User: The target is a chemotaxis protein: MTLPSDHARLLEAVADELAQVRQQLDGVETLVGDLTRHAPSQDRPRVLTEAQSLDMLIQRVEALSGVLRSLGAGVTPARAVAGVTLTDLAARLSLAEGEPTAAAANAGDLLLF
The starting binder is a 123-residue nanobody: EVQLLESGGGEVQPGGSLRLSCAASGFTFSSSMMSWYRQAPGKQREWVSTIEGDGTIYYAESVKGRFTISRDNAKNTLYLQMSSLRAEDTAVYYCAKIVFRWGPLGSTIRVYWGQGTLVTVKP

The predicted pose of the binder on its target:
Amino acid sequence: MTLPSDHARLLEAVADELAQVRQQLDGVETLVGDLTRHAPSQDRPRVLTEAQSLDMLIQRVEALSGVLRSLGAGVTPARAVAGVTLTDLAARLSLAEGEPTAAAANAGDLLLF
Amino acid sequence: EVQLLESGGGEVQPGGSLRLSCAASGFTFSSSMMSWYRQAPGKQREWVSTIEGDGTIYYAESVKGRFTISRDNAKNTLYLQMSSLRAEDTAVYYCAKIVFRWGPLGSTIRVYWGQGTLVTVKP
């Protein structure tokens, strides 16, 4: 690994900022969760649509923070991305690496979009 | 660990039918809130249908009367029967488990996603 220490420190600092953003979403996440749980039956589909959008945002922030932290800790890019469970995000990050992946071949549906 | 695996996608002519399946494992399926979502090229992921743990079912307006959600608790499998398919139904379809979590701050939602299965309705 040839990553300079100031690059590693910056990567970890950005990971920390994303973790802080994730924490700042706790109140909104809880508000949306409570509203969704208590919504009348006719409103639940609409509220679930919005709650899903927020949850996807939160999962993306968590994944990106984790990738950056791993890179700052000296983990190779391929291994850092391998830990990402959101399949479409993992595929996009792997394409930024310039390598087609076995996951991309098996999840070809996701890469087409 | 929650695992969801969709299958049954493919190419179909307008007016045709397909049945999607989602094999579930790693959780108590029979009482879970399960949903189908879809994502067309270049668009945001869109809710399609939900079946709640108590059996209550909801559909998006764009699919009412054409799609039927169901589950087989003996096989831990969620289904989406699609009929009268149209070009605008072309998308990757995702099985989803929706979980309410309880913590000191209140309730939140976590969605667990499958890998997706592609449905293409040819013009």
């Amino acid at each position: 690994m040839t990553l300079p220490s100031d690059h590693a420190r910056l990567l970890e600092a950005v990971a920390d900022e994303l973790a802080q953003v994730r924490q700042q979403l706790d109140g909104v996440e809880t508000l949306v969760g409570d509203l969704t749980r208590h919504a009348p039956s006719q409103d639940r589909p609409r509220v679930l649509t919005e709650a899903q959008s927020l949850d996807m945002l939160i999962q993306r922030v968590e994944a990106l923070s984790g990738v950056l932290r791993s890179l700052g800790a000296g983990v190779t890019p391929a291994r850092a991305v391998a830990g990402v469970t959101l399949t479409d995000l993992a595929a996009r990050l792997s394409l930024a690496e310039g390598e087609p992946t076995a996951a991309a071949a098996n999840a070809g549906d996701l890469l087409l979009f | 660990e929650v695992q969801l695996l969709e299958s049954g996608g493919g190419e179909v002519q307008p007016g045709g039918s397909l049945r999607l399946s989602c094999a579930a494992s790693g959780f108590t399926f029979s009482s879970s809130m399960m949903s189908w979502y879809r994502q067309a090229p270049g668009k945001q992921r869109e809710w399609v249908s939900t079946i709640e743990g108590d059996g209550t079912i909801y559909y998006a307006e764009s699919v009412k009367g054409r799609f039927t959600i169901s589950r087989d608790n003996a096989k831990n499998t969620l289904y989406l029967q699609m009929s009268s398919l149209r070009a605008e139904d072309t998308a990757v379809y995702y099985c989803a488990k929706i979980v309410f979590r309880w913590g000191p701050l209140g309730s939140t939602i976590r969605v667990y996603w499958g890998q997706g299965t592609l449905v293409t309705v040819k013009p």
Where do they meet?

Reply: The site is largely helical. The binder's CDR3 loop lies across acidic target residues, including E29, D34, D55 and E62, and reaches T36 and R37. CDR2 sits by target R44, while the framework meets target Q52, M56 and D88. Numbering runs sequentially along each chain, without an antibody scheme. All structures and outcomes here are computed predictions about the interface, not measurements. Each mutant is compared with the reference, the best design up to that point.

User: What does S107R do?

Reply: It ranks far lower than the start, which remains the reference. In CDR3, S107 hydrogen-bonds to target D34 through both backbone and side chain. Arginine might seem a good partner for an aspartate, but the mutant has no reliable predicted placement, possibly because so long a side chain cannot fit there.

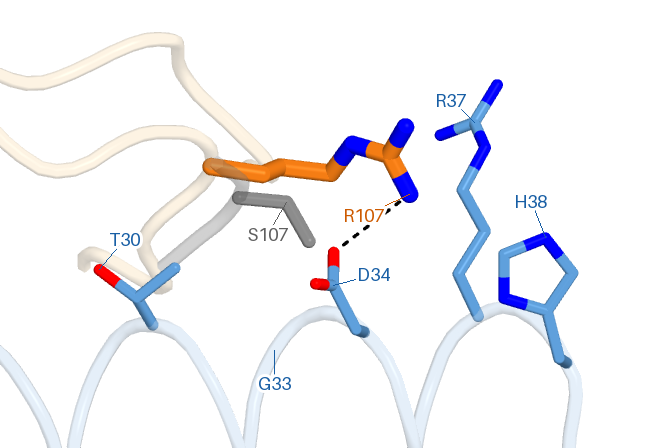
S107R is shown near target T30, G33, D34, R37 and H38, with the old side chain gray, the new one orange and target residues blue. Here and below, any dashes link polar atoms that lie close in one sampled model; the text follows the consensus of the predictions, so the two can differ.

User: How about Y58L+I109L?

Reply: This pair is predicted to improve binding and becomes the reference. In CDR2, Y58 lies against target S41 and P45, whereas L58 meets R44. In CDR3, L109 keeps the contact with target T36 and adds A51 and D55. Elsewhere, binder W47 gains target L48, and binder R101 loses its salt bridge to target E29. Better packing may outweigh that loss, though neither replacement can be credited alone.

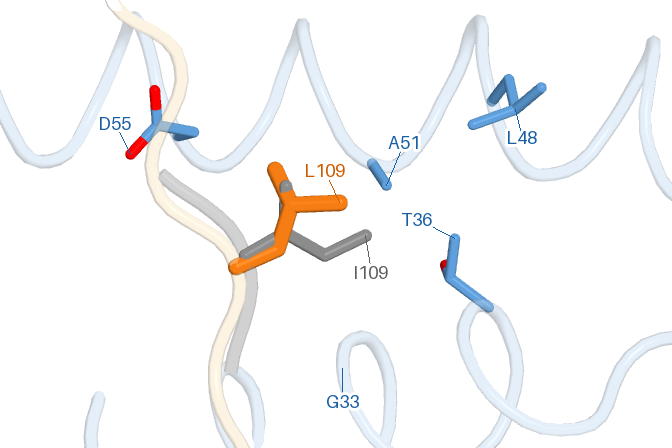
I109L is shown with target G33, T36, L48, A51 and D55.

User: And R110D?

Reply: It is expected to be a far weaker binder and is dropped. R110, in CDR3, forms salt bridges with target D55 and E62 and rests against Q59, despite the positive target R22 nearby. With aspartate, the complex cannot be modelled with confidence. Placing a negative charge beside those acids is the likely problem.

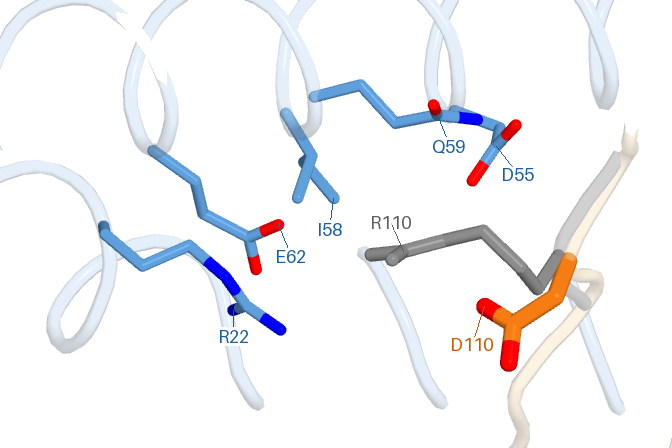
R110D is overlaid on the reference pose beside target R22, D55, I58, Q59 and E62.

User: What happens with F100P?

Reply: The mutant underperforms heavily in silico, so F100 stays. This CDR3 ring lies against target T36 and R37. Proline removes that broad surface and constrains the backbone, and either change could explain why no dependable binding geometry emerges.

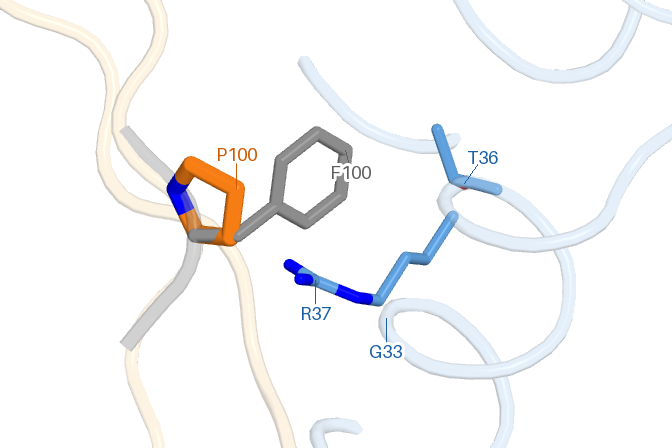
F100P is superimposed on the reference pose near target G33, T36 and R37.

User: How does S107G+T108L fare?

Reply: It ranks far lower and is set aside. In the reference, binder S107 hydrogen-bonds to target D34, and its neighbour T108 contacts target E29. The mutant's placement is uncertain. Glycine removes a hydroxyl and may loosen the loop, while leucine adds nonpolar bulk near an acid, but this pair cannot separate those effects.

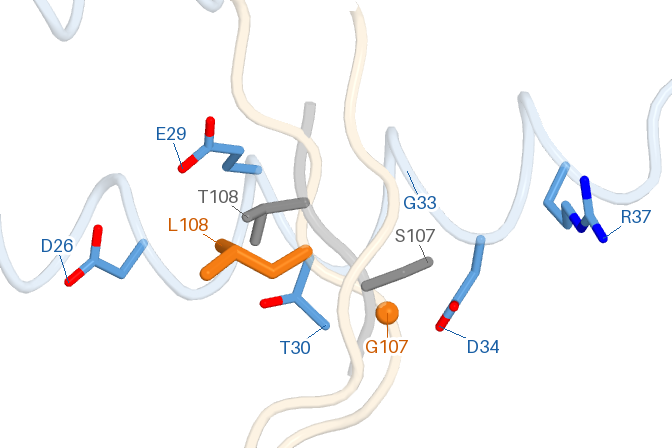
S107G+T108L is shown with target D26, E29, T30, G33, D34 and R37.

User: What about G106Q?

Reply: It is predicted to impair binding severely, so glycine is kept. G106 in CDR3 only grazes target T30 and D34, yet the mutant gives no trustworthy complex. Direct contacts do not explain this. The loop may need glycine's backbone freedom or lack room for a side chain.

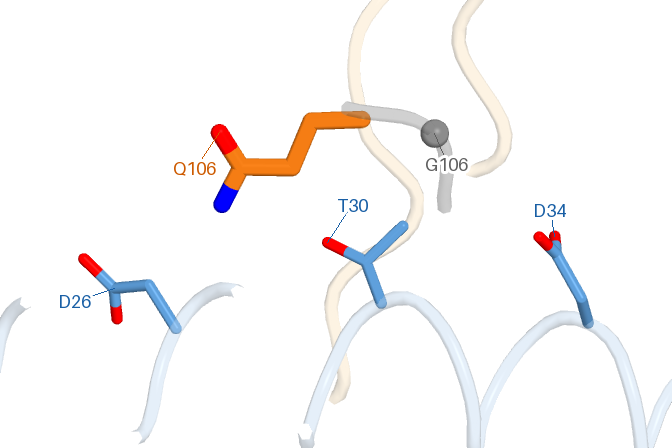
G106Q appears beside target D26, T30 and D34.

User: What does T50V do?

Reply: It ranks higher and joins the reference. This CDR2 position makes only marginal contact with target L48 before and after, so the contacts offer no clear reason. Valine swaps threonine's hydroxyl for a methyl group, which may better suit the neighbourhood of a leucine.

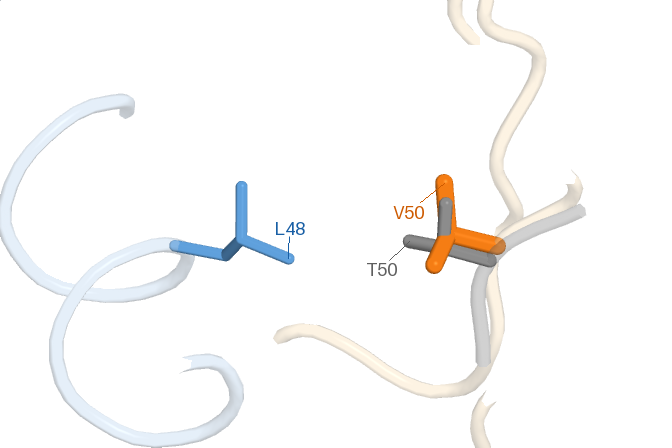
T50V is shown next to target L48.

User: And S107G+R110K?

Reply: A much weaker binder is expected, and the reference stands. Binder S107 has a backbone hydrogen bond to target D34, while binder R110 pairs with target D55 and E62. Glycine still offers a backbone and lysine a positive charge, but the mutant has no well-defined position on the target. Either replacement could be responsible.

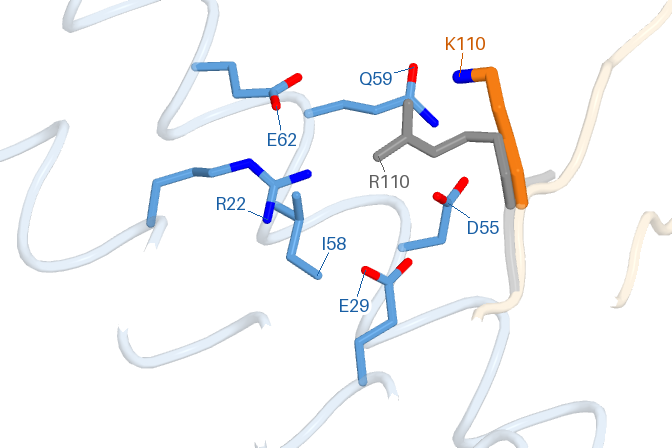
R110K, from S107G+R110K, is shown with target R22, E29, D55, I58, Q59 and E62.

User: What about R110K alone?

Reply: It also ranks far lower and is discarded. Again no reliable complex is predicted, so this replacement is enough to account for the previous result. Charge alone seems insufficient: arginine's longer reach and flat guanidinium group may let it span target D55 and E62 in a way lysine cannot.

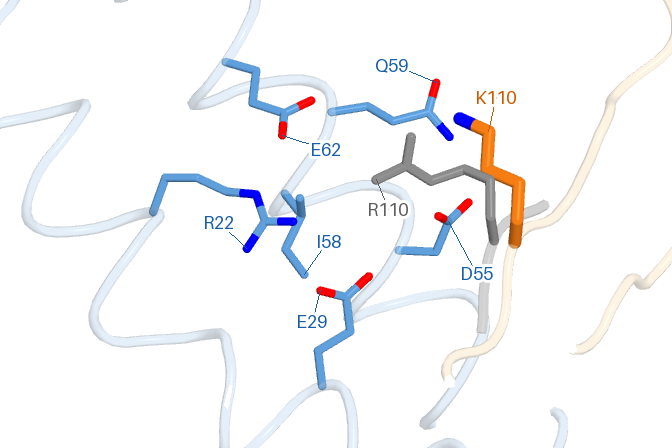
R110K appears among target R22, E29, D55, I58, Q59 and E62.

User: How does I98L+W102D compare?

Reply: It outperforms the reference in silico, and both CDR3 replacements carry forward. Residue 98 just brushes target L48 in either form. W102 has no consistent target partner, whereas D102 forms a salt bridge with target R37. Meanwhile, binder L105 loses target D26, and binder L109 loses target T36 and D55. The new charge pair may help, but its effect is not separated from removing tryptophan or from I98L.

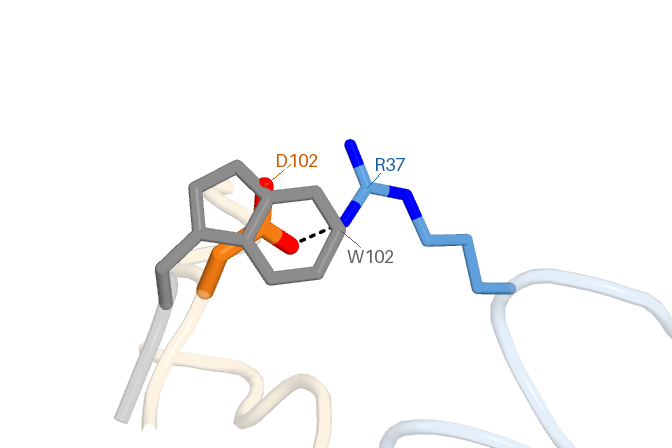
W102D is shown beside target R37.

User: What does L58I change?

Reply: It ranks about the same, so L58 remains. Leucine in this CDR2 position rests against target R44, while isoleucine hardly reaches it. That contact appears to contribute little.

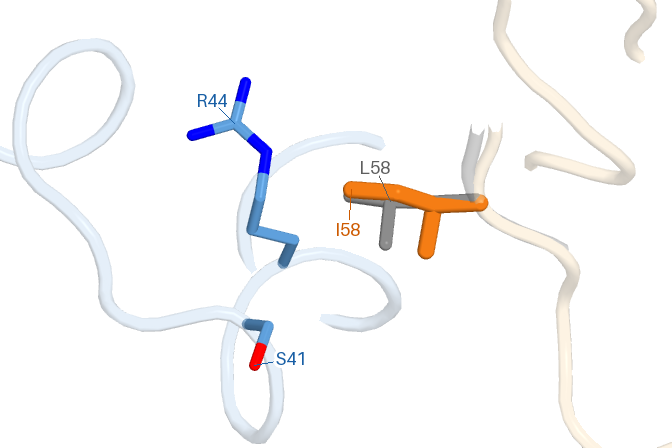
L58I is shown with target S41 and R44.

User: And D102I?

Reply: Predicted binding is essentially unchanged, and the reference keeps D102. Isoleucine gives up the salt bridge to target R37 but lies against the same residue. Arginine has a hydrocarbon stem as well as a charged tip, so packing may compensate. The salt bridge itself therefore looks dispensable.

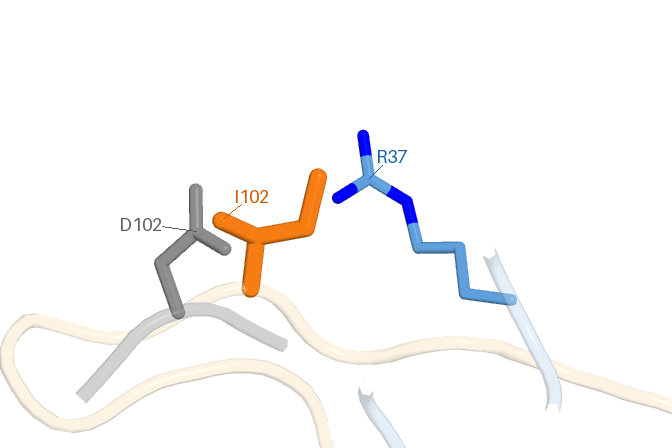
D102I appears next to target R37.

User: What about L105I?

Reply: The mutant performs on a par with the reference in silico and is not adopted. Either side chain at this CDR3 position contacts target T30, consistent with their similar size and chemistry. In the framework, Q44 gains a hydrogen bond to target S53 and Q115 loses contact with target T87, with no evident net effect.

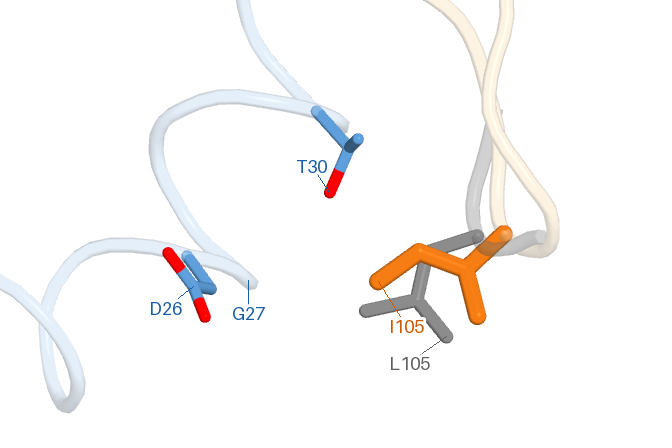
L105I is shown near target D26, G27 and T30.

User: How does L109V+R110E do?

Reply: It is predicted to impair binding sharply, leaving the reference as it is. Binder L109 sits against target A51, and binder R110 bridges target D55 and E62. The mutant cannot be placed reliably. Charge reversal is the likelier cause, given R110D, although the shorter valine is not assessed alone.

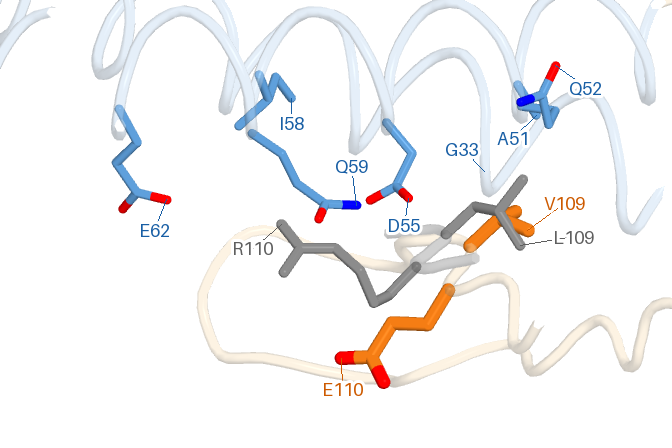
L109V+R110E is shown with target G33, A51, Q52, D55, I58, Q59 and E62.

User: What happens with F100D+D102S?

Reply: It ranks far lower, and neither replacement is kept. The binder gives up both the ring lying on target T36 and R37 and the D102 carboxylate paired with R37, and its binding geometry becomes uncertain. Since position 102 tolerates isoleucine and F100P also fares poorly, loss of the ring is the more plausible cause.

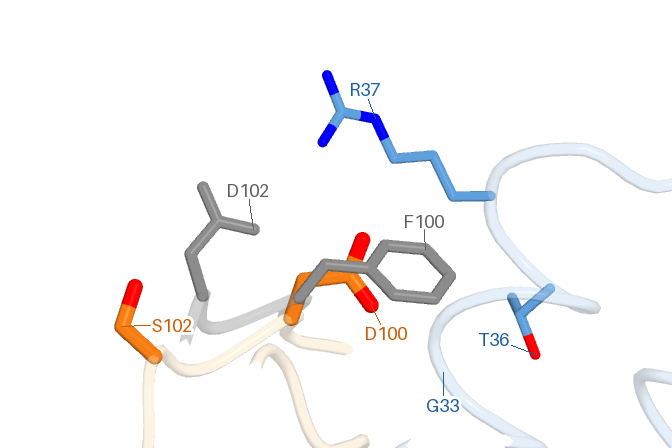
F100D+D102S appears beside target G33, T36 and R37.

User: And T108S+R110S?

Reply: This mutant underperforms by a wide margin in silico and is dropped. Binder S108 keeps target E29 but loses T30. Binder S110 only skims target D55, with the salt bridges and the Q59 contact gone. In the framework, R45 gains target M56 and Q115 loses target T87. The missing arginine probably dominates, as every mutant lacking R110 fares badly.

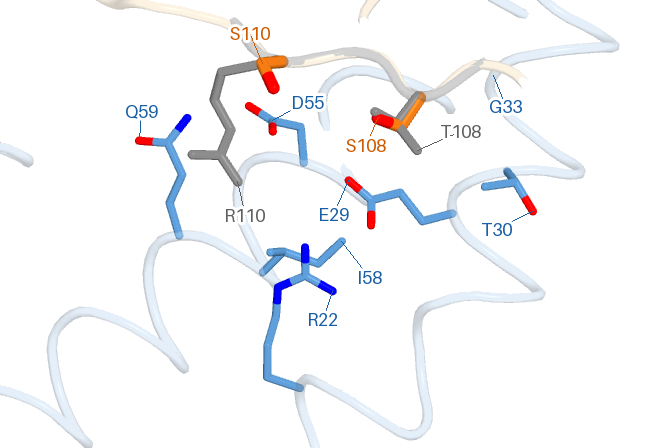
T108S+R110S is shown with target R22, E29, T30, G33, D55, I58 and Q59.

User: What does T108L do alone?

Reply: It is expected to be a weaker binder, so T108 stays. Threonine contacts target E29 and T30, while leucine retains only E29, although binder S107 gains packing against target G33 and D34. A compact polar side chain may fit this surface better. The drop is smaller than for S107G+T108L, suggesting that S107G adds harm, though the references differ.

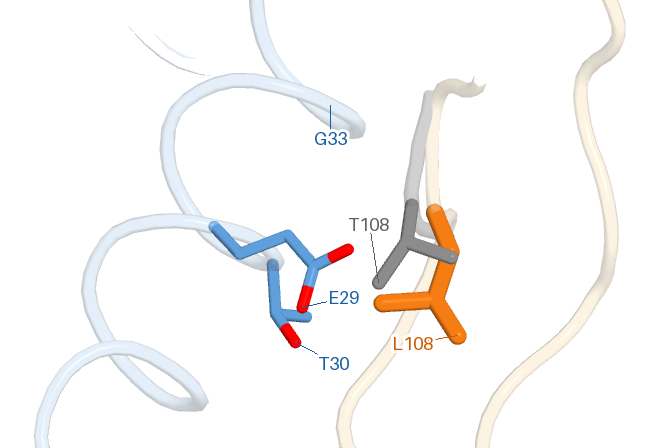
T108L appears near target E29, T30 and G33.

User: How about L109H+V111R?

Reply: It ranks far lower, and the reference is unchanged. Binder L109 contacts target A51. Binder V111 nestles against target Q52 and D55, with backbone hydrogen bonds to D55 and Q59. The mutant yields no convincing complex. Larger, more polar side chains may prevent this close approach of CDR3, but their separate effects are unknown.

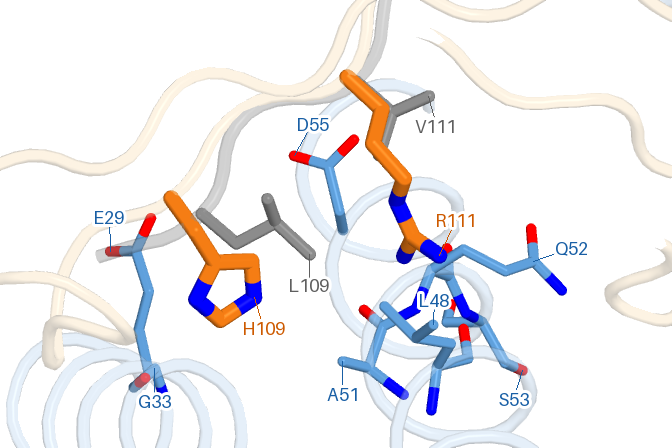
L109H+V111R is overlaid on the reference pose with target E29, G33, L48, A51, Q52, S53 and D55.

User: Which design is best overall?

Reply: The one carrying T50V+Y58L+I98L+W102D+I109L ranks far higher than the start, and its interface is predicted with confidence. Its sequence is: EVQLLESGGGEVQPGGSLRLSCAASGFTFSSSMMSWYRQAPGKQREWVSVIEGDGTILYAESVKGRFTISRDNAKNTLYLQMSSLRAEDTAVYYCAKLVFRDGPLGSTLRVYWGQGTLVTVKP

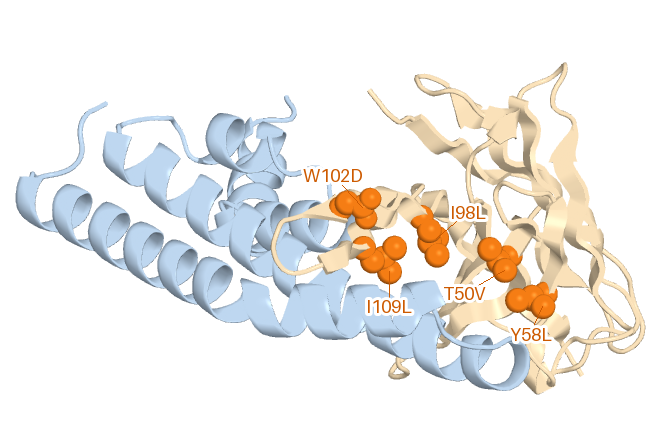
The whole final complex is shown with the target pale blue, the binder pale orange and the side chains that differ from the start as orange spheres.

User: What does this target want from a binder?

Reply: The predictions favor an interface anchored by CDR3. The clearest preference is arginine at binder position 110, facing target D55 and E62, where even lysine does poorly. They also favor phenylalanine at 100 against target T36 and R37, and the compact run of G106, S107 and T108 along target E29, T30 and D34. Aliphatic L109 and V111 suit the surface near target A51 and Q52, though that evidence comes from paired replacements.

Valine is preferred to threonine at binder position 50. There is more freedom at 58 and 105, which accept leucine or isoleucine, and at 102, which accepts aspartate or isoleucine. Binder Y37, Q44, R45, W47, E52 and W113 supply further modelled contacts, but their alternatives are untested.

The predictions argue against replacing R110, putting proline or an acid in place of the F100 ring, and adding bulk at positions 106 to 108.